Editing a minibinder against a MarR family regulator

The target is a MarR family transcriptional regulator from Kangiellaceae.

Target sequence: MPDSINKHSEVAEKLHRVAIYLLRNTKKHDQESGLTPERLSLLSILVYIGPQTINSLAEMEQVSAPAITRTVKSLEKQGYVIKSRSKTDQRVVYVAPTRKSQQLLDETQRKRVDRIEHLLEGAAEEDLKQLKAAMIILEKQIVNNVL

Starting binder sequence: MSRRQRRLMEKLLEQGKIWAHFGPEYAEEALYQAFNRLKRYFPEEEARELFARFAREFRRFYRR

Here is the predicted structure of the unmutated complex.
Amino acid sequence: MPDSINKHSEVAEKLHRVAIYLLRNTKKHDQESGLTPERLSLLSILVYIGPQTINSLAEMEQVSAPAITRTVKSLEKQGYVIKSRSKTDQRVVYVAPTRKSQQLLDETQRKRVDRIEHLLEGAAEEDLKQLKAAMIILEKQIVNNVL
Amino acid sequence: MSRRQRRLMEKLLEQGKIWAHFGPEYAEEALYQAFNRLKRYFPEEEARELFARFAREFRRFYRR
């Protein structure tokens, strides 16, 4: 049905615009963490996806392994990650997040959520209920199509 | 398990092997992160079921 195709595009356009506004609105608090976007991105991978090798991080971030090694070294000094060389293949270096990095990202997420709550101030209770239902649908679609 | 559930479970177990490399003192952190990741993508009841399966397999990584 042409109308159903148009509805998918309309929803996607709205979602894109909302996502851009939310990203811009919350980016200010990311800077308050004291970490560069590069370091926050790497920590996000480790905390939300799990531990990786240096090479896997380089591939995911699309940068060189030496660049990842320098970032990991800095994060290790700050206590955000641990690293250890594989006992079976010394070319492999494992990186895992620490509790400090988990706490930083939880705090960053809380600040982002606080900003979004301010955007929702004054919204009717019924509108919030509809928004929640819509978000549950979107999360389900992401799981079905990404994993 | 669905195909999506199996994919995430396989990824979680692969990550669990890396956590096991760092030793058992990180086991609770690994379990915490795995559960949070499952809750991000699945309803609570489903996430708990998948987590129980993950935790069972993950603990076996320390038996050598």

All structures and effects on binding described here come from computer predictions, and none has been measured.

The first design makes the edit W19L in helix 1 of the binder, where Trp19 lies against the target's Pro51, Ala96 and Pro97. The edit is predicted to be very harmful, and the starting sequence remains the working design. The edited binder cannot be placed reliably, so its contacts are unknown. Leucine is probably too small to replace a broad indole ring on this proline-rich surface.

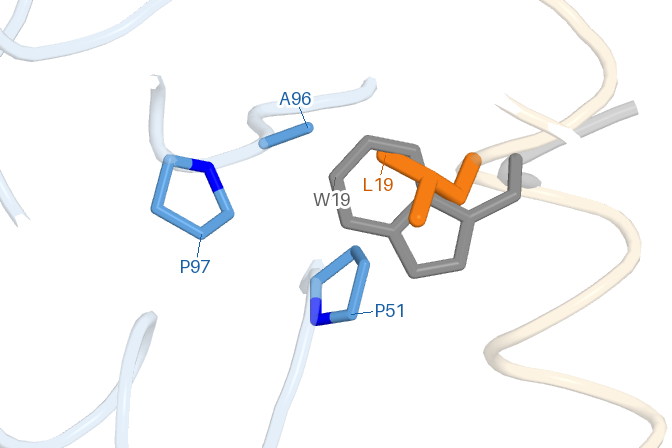
W19L beside target Pro51, Ala96 and Pro97, with the old side chain in gray, the new one in orange and target residues in blue. Here and below, any dashes link polar atoms that lie close in one sampled model; the text goes by what most predictions agree on, which may be fewer bonds.

I18Y changes the neighboring Ile18, which touches the target's Pro51, Gln52 and Tyr94. This is predicted to be harmful, so isoleucine stays. Again the modelled placement is too uncertain to give contacts, though a long aromatic side chain may crowd a space that suits a compact, branched one.

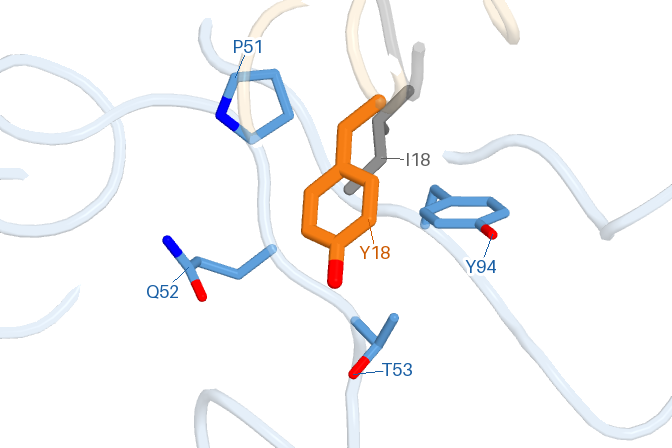
I18Y with target Pro51, Gln52, Thr53 and Tyr94.

Near the start of helix 1, R4F replaces an arginine that hydrogen bonds to the backbone of target Val143 and Asn144 and also rests on Asn145 and Leu147. The prediction is that it helps, and this becomes the working design. Phe4 lies against target Lys140, Val143 and Asn144, while binder Lys11 reaches target Leu147 and other contacts shift. Covering the nonpolar parts of this surface may be worth more than hydrogen bonds for which water competes.

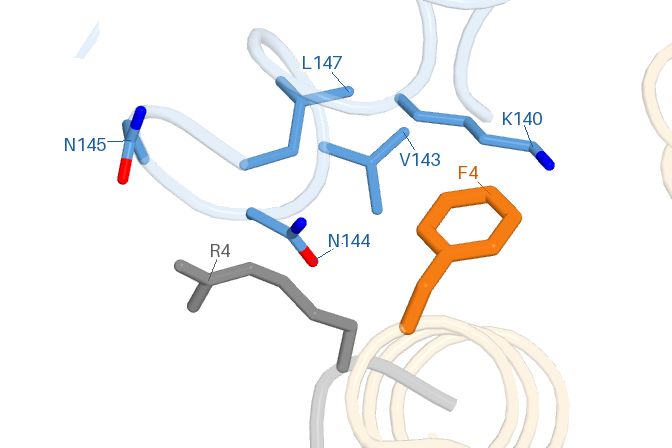
R4F with target Lys140, Val143, Asn144, Asn145 and Leu147.

K17A shortens a helix 1 lysine that only grazes the target's Tyr94. It is predicted to be harmless, but brings no gain and is not kept. Ala17 has no lasting contact with the target, although binder Arg3 now meets target Asn144. The lysine seems to contribute little.

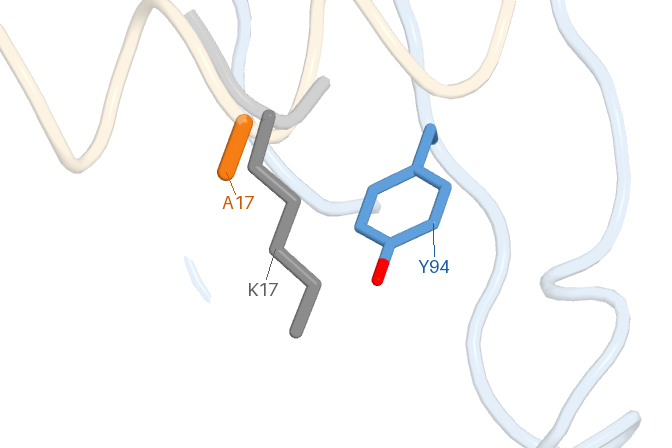
K17A near target Tyr94.

In helix 2, Q33F replaces a glutamine that scarcely reaches the target's Gln102. Predicted to be helpful, the edit joins the working design. Phe33 settles against target Pro97, Thr98 and Gln102, and binder Tyr32 gains contact with target Arg99 and Gln102. The ring likely fills space that glutamine left open, seating this part of the helix more closely.

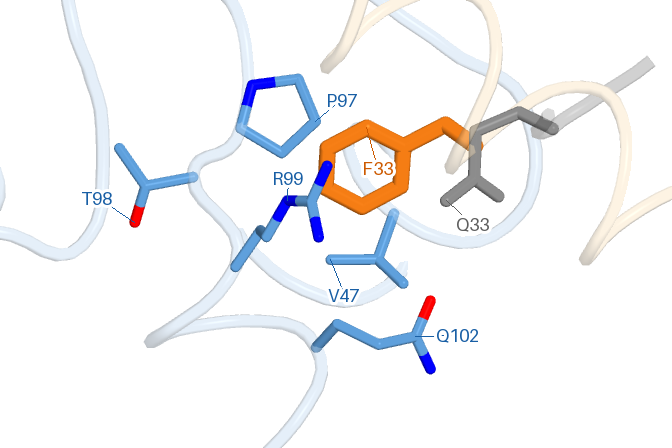
Q33F among target Val47, Pro97, Thr98, Arg99 and Gln102.

The next design combines F4V and R37V. Phe4 touches target Val143, while Arg37, in helix 2, hydrogen bonds to the backbone of target Tyr48 and Ile49. Together the edits are predicted to be neutral, and neither is carried forward. Val4 contacts target Val143 and Leu147, whereas Val37 only brushes target Val47 and Tyr48. Either both changes matter little, or a gain at one position hides a loss at the other.

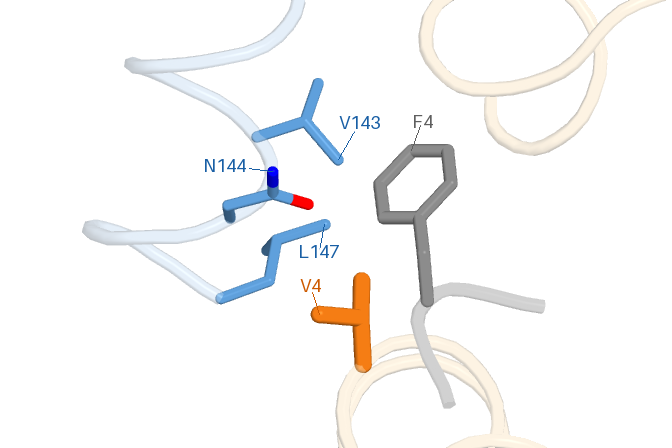
F4V with target Val143, Asn144 and Leu147.

F4A and Y32F also come as a pair. Phe4 rests on target Val143, and Tyr32, in helix 2, lies along target Arg99 and Gln102. The combination is predicted to be helpful, and both edits enter the working design. Ala4 and Phe32 keep the same partners, while binder Arg7 and Tyr41 gain contacts with target Leu147. A smaller residue 4 may let the target's tail come closer, and residue 32 seems not to need its hydroxyl, but the two effects cannot be separated.

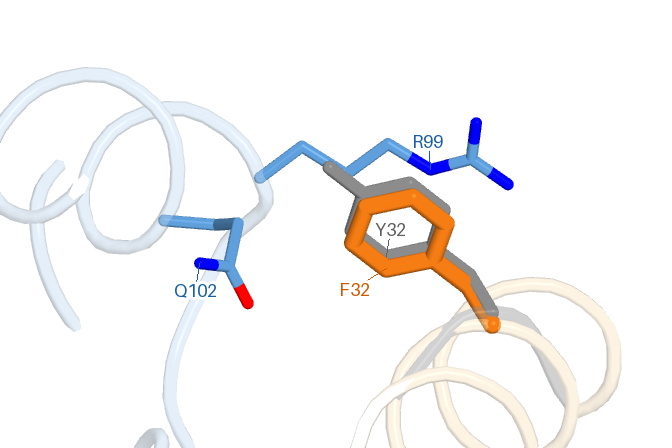
Y32F beside target Arg99 and Gln102.

F33L puts leucine in place of the ring that now sits among target Val47, Pro97, Thr98 and Gln102. The predicted harm is large, and Phe33 is retained. Leucine still reaches Val47 and Gln102 but loses Pro97 and Thr98, and binder Asn36 loses its hydrogen bond to target Gln102. Being hydrophobic is apparently not enough here: the side chain may need the width of a ring to span the site.

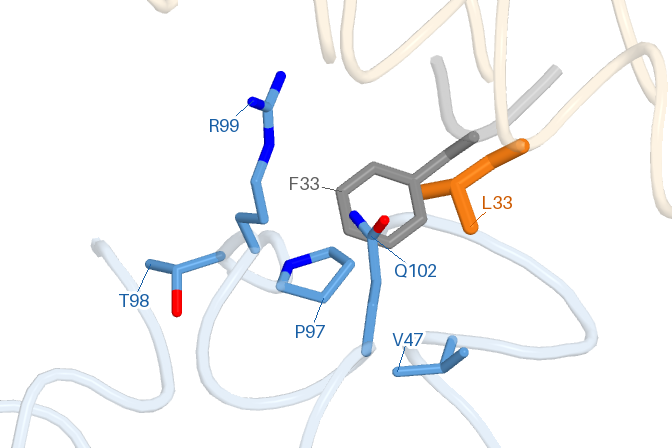
F33L among target Val47, Pro97, Thr98, Arg99 and Gln102.

Back in helix 1, H21Q alters a histidine that hydrogen bonds to target Ser84 and the backbone of Arg85, and touches Ser86 and Tyr94. The change is predicted to be harmless, with no benefit, so the working design stands. Gln21 keeps the Tyr94 contact and bonds to Ser84 through its own backbone, which suggests that the histidine's side-chain bonds are dispensable.

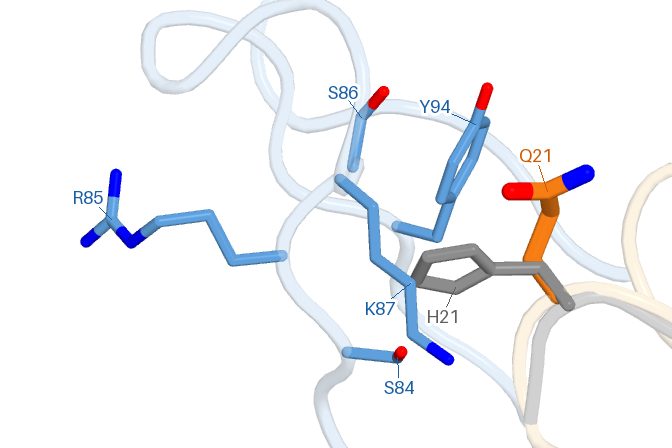
H21Q with target Ser84, Arg85, Ser86 and Tyr94.

Another design pairs Q15A with H21E, both in helix 1. Gln15 lies over target Gly50 and Pro51, and His21 has the contacts just described. This pair is predicted to be helpful and is carried forward. Ala15 touches Pro51 alone, while Glu21 meets target Tyr94 and bonds through its backbone to target Ser84, as glutamine did. Alanine may stabilize the helix, and glutamate may suit the positive charge of nearby target Arg85 and Lys87, though no salt bridge appears. The contacts themselves do not explain the gain.

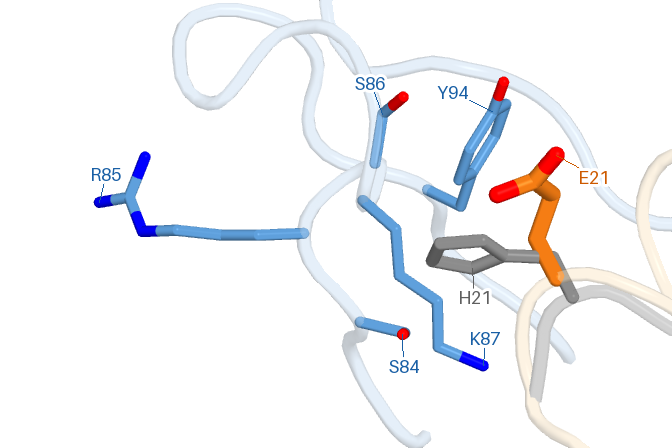
H21E with target Ser84, Arg85, Ser86, Lys87 and Tyr94.

N36Q lengthens the helix 2 asparagine that hydrogen bonds to target Gln102. The predicted effect is negligible, and Asn36 stays. Gln36 makes only glancing contact with Gln102, so that hydrogen bond probably adds little by itself.

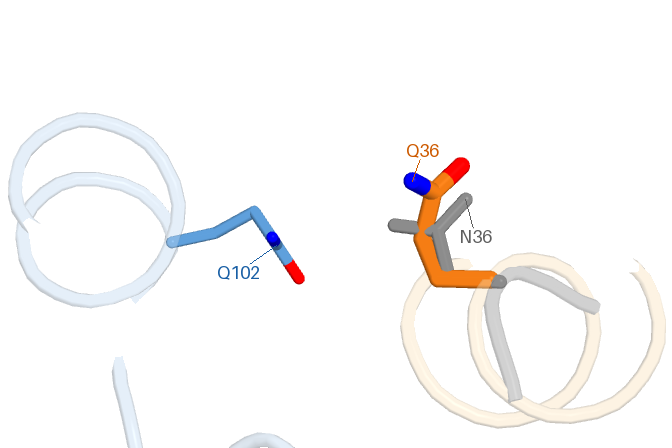
N36Q beside target Gln102.

R7Q and E21V change opposite ends of helix 1. Arg7 leans on target Leu147 and hydrogen bonds to its backbone, while Glu21 engages target Ser84 and Tyr94. The edits are predicted to be harmful and are dropped. Gln7 has no stable partner, and Val21 keeps Tyr94 but loses the bond to Ser84. Either loss could be responsible, as could valine's weaker tendency to form a helix.

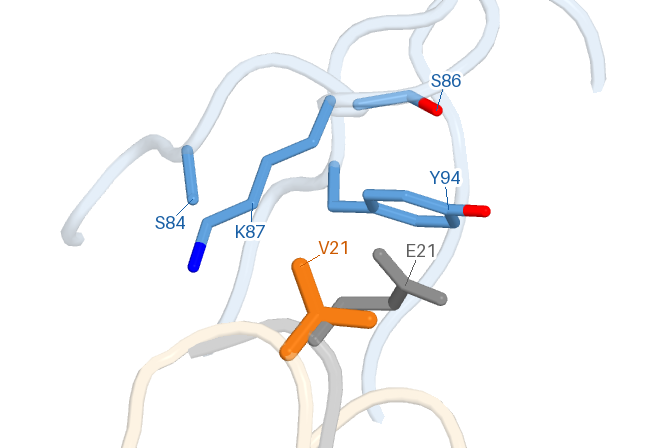
E21V with target Ser84, Ser86, Lys87 and Tyr94.

R59A removes a helix 3 arginine that has no regular contact with the target. The prediction is essentially unchanged, and the edit is not adopted. Ala59 also stays clear of the target, as expected for a position outside the interface.

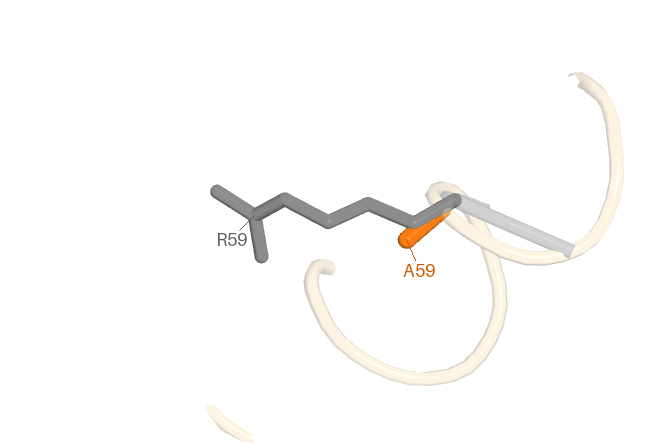
R59A, with no target residue close enough to show.

In helix 2, F32S is combined with R40V. Phe32 covers target Arg99 and Gln102, and Arg40 rests against target Tyr48. The pair is predicted to be strongly harmful, so the working design keeps both old residues. Ser32 hardly reaches Gln102, and Val40 only skims target Glu139. Binder Phe33 also trades target Pro97 and Thr98 for Ile49 and Gly50. One or both of the larger side chains may hold helix 2 where Phe33 fits best.

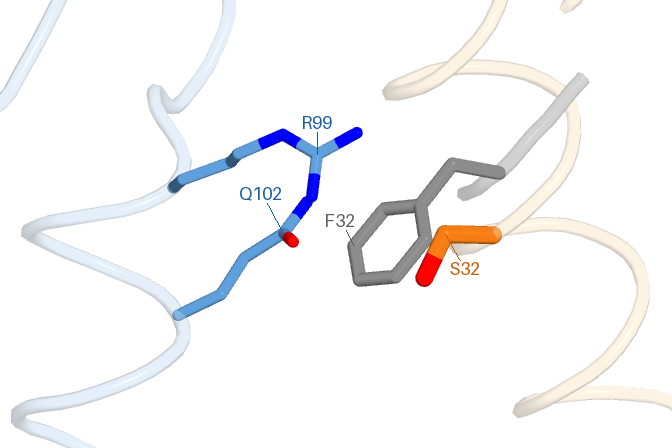
F32S beside target Arg99 and Gln102.

A15Q and F22L are made together in helix 1. Ala15 touches target Pro51, while Phe22 spreads across the target's strands, meeting Ile82, Lys83, Ser84, Tyr94, Val95 and Ala96. These edits are predicted to be harmful, and neither is kept. Gln15 regains target Gly50, but Leu22 holds only Ser84, and binder Glu21 now bonds to target Ser86 instead of Ser84. Lost coverage of the strands is a plausible cause, although the return of glutamine may contribute.

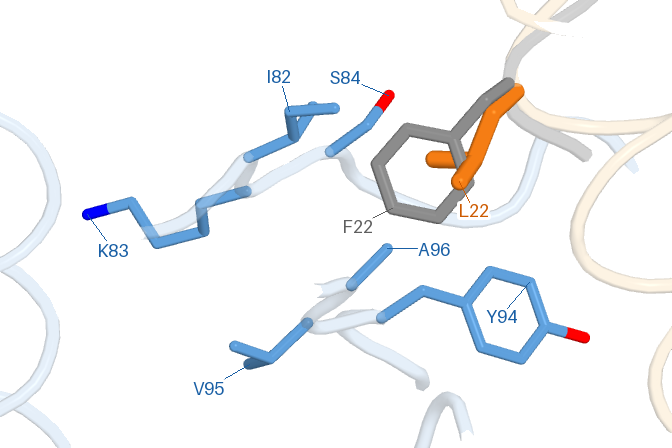
F22L over target Ile82, Lys83, Ser84, Tyr94, Val95 and Ala96.

F22T replaces the same ring, accompanied by E28S at a helix 2 glutamate that lightly brushes target Arg99. The combination is predicted to be very harmful and is set aside. Ser28 stays just as marginal, while Thr22 touches only target Ser84. Binder Ala15 slips off target Pro51, and binder Ala4 and Arg7 no longer rest on target Leu147. A small polar residue 22 probably leaves the strands uncovered, but an effect of E28S cannot be excluded.

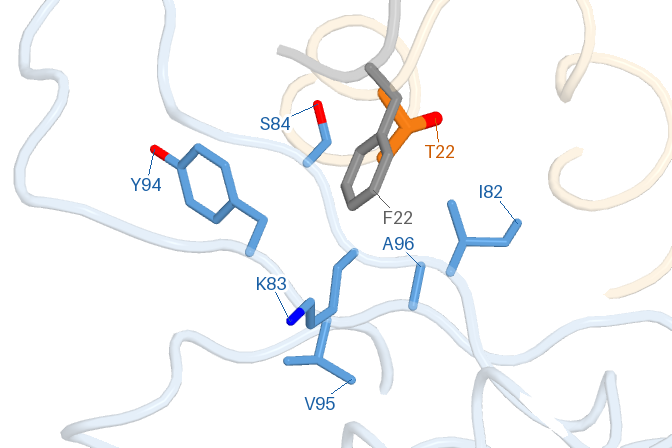
F22T over target Ile82, Lys83, Ser84, Tyr94, Val95 and Ala96.

P43S changes a proline in the loop after helix 2, which makes no sustained contact with the target. It is predicted to be harmless but no improvement, so proline stays. Ser43 likewise finds no partner, and the loop appears to tolerate a more flexible residue.

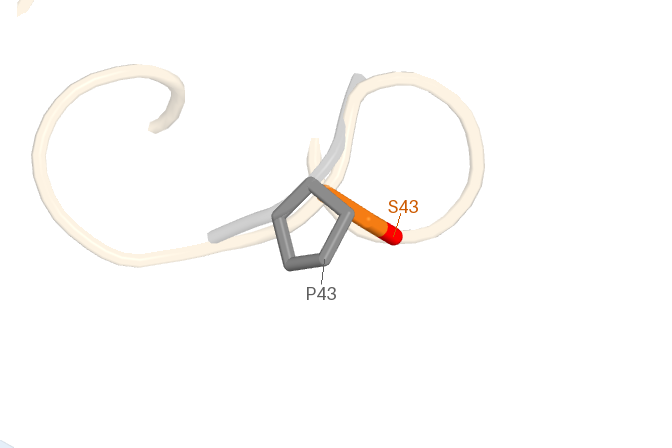
P43S, with no target residue near enough to draw.

F33E places glutamate where the binder's ring meets target Val47, Pro97, Thr98 and Gln102. This is predicted to be highly harmful, and the working design is unchanged. Glu33 loses those contacts and merely grazes target Leu46, while binder Phe32 and Asn36 let go of Gln102. A new salt bridge from binder Glu29 to target Arg99 does not make up the difference. The likely problem is the cost of stripping water from a charged group in a largely nonpolar site.

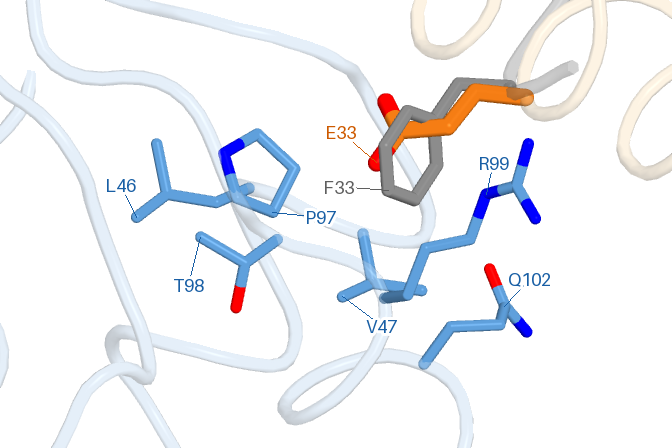
F33E among target Leu46, Val47, Pro97, Thr98, Arg99 and Gln102.

F22L is now paired with N36Y. Phe22 covers the target's strands, and Asn36 hydrogen bonds to target Gln102. Overall the pair is predicted to be neutral, and it is not adopted. Leu22 again keeps only target Ser84, but Tyr36 lies against target Val47, Tyr48, Gln102 and Asp106 and hydrogen bonds to Asp106. The tyrosine may repay what the leucine loses, although neither edit is tested alone.

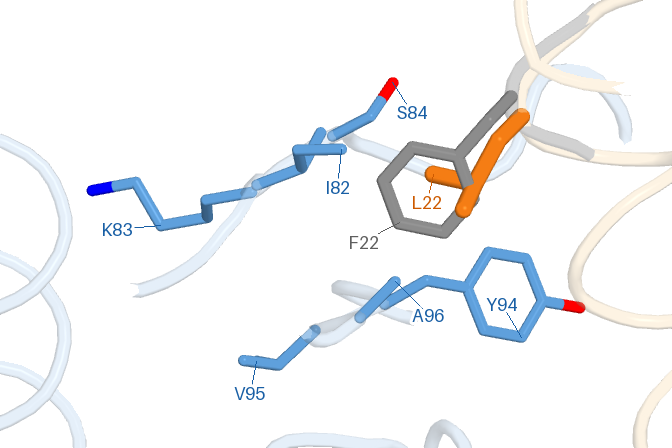
F22L beside target Ile82, Lys83, Ser84, Tyr94, Val95 and Ala96.

The best design overall is the working design that carries R4A, Q15A, H21E, Y32F and Q33F relative to the start. It is predicted to bind far better than the starting binder, and its interface is modelled with confidence.

Final binder sequence: MSRAQRRLMEKLLEAGKIWAEFGPEYAEEALFFAFNRLKRYFPEEEARELFARFAREFRRFYRR

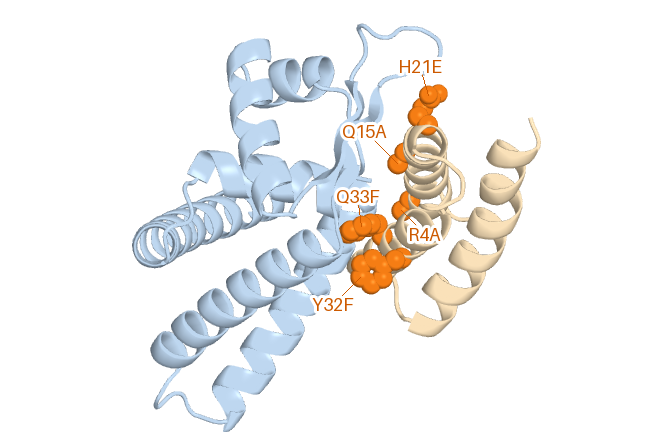
The final complex, with the target in pale blue, the binder in pale orange and side chains that differ from the start as orange spheres.

For this target, the predictions favor an interface carried by large aromatic side chains. Binder Trp19 covers target Pro51, Ala96 and Pro97, binder Phe22 spans the target strands around Ile82 and Tyr94, and binder Phe33 fills the site between target Val47, Pro97, Thr98 and Gln102. The evidence is clearest at positions 19 and 33, where leucine alone is predicted to be very harmful. At position 22 it comes only from paired edits.

Around that core, the predictions favor keeping the binder's compact Ile18 and, less certainly, Phe32 against target Arg99 and Gln102, Arg40 against target Tyr48, and Arg7 at target Leu147. Alanine at binder positions 4 and 15 and glutamate at 21 belong to helpful pairs, and tyrosine at 36 is a candidate worth testing alone. Binder positions 17, 43 and 59 appear indifferent to the edits tried. What the predictions disfavor is shrinking the central rings, putting a negative charge at 33, enlarging 18 to tyrosine, or cutting back 32 and 40 together.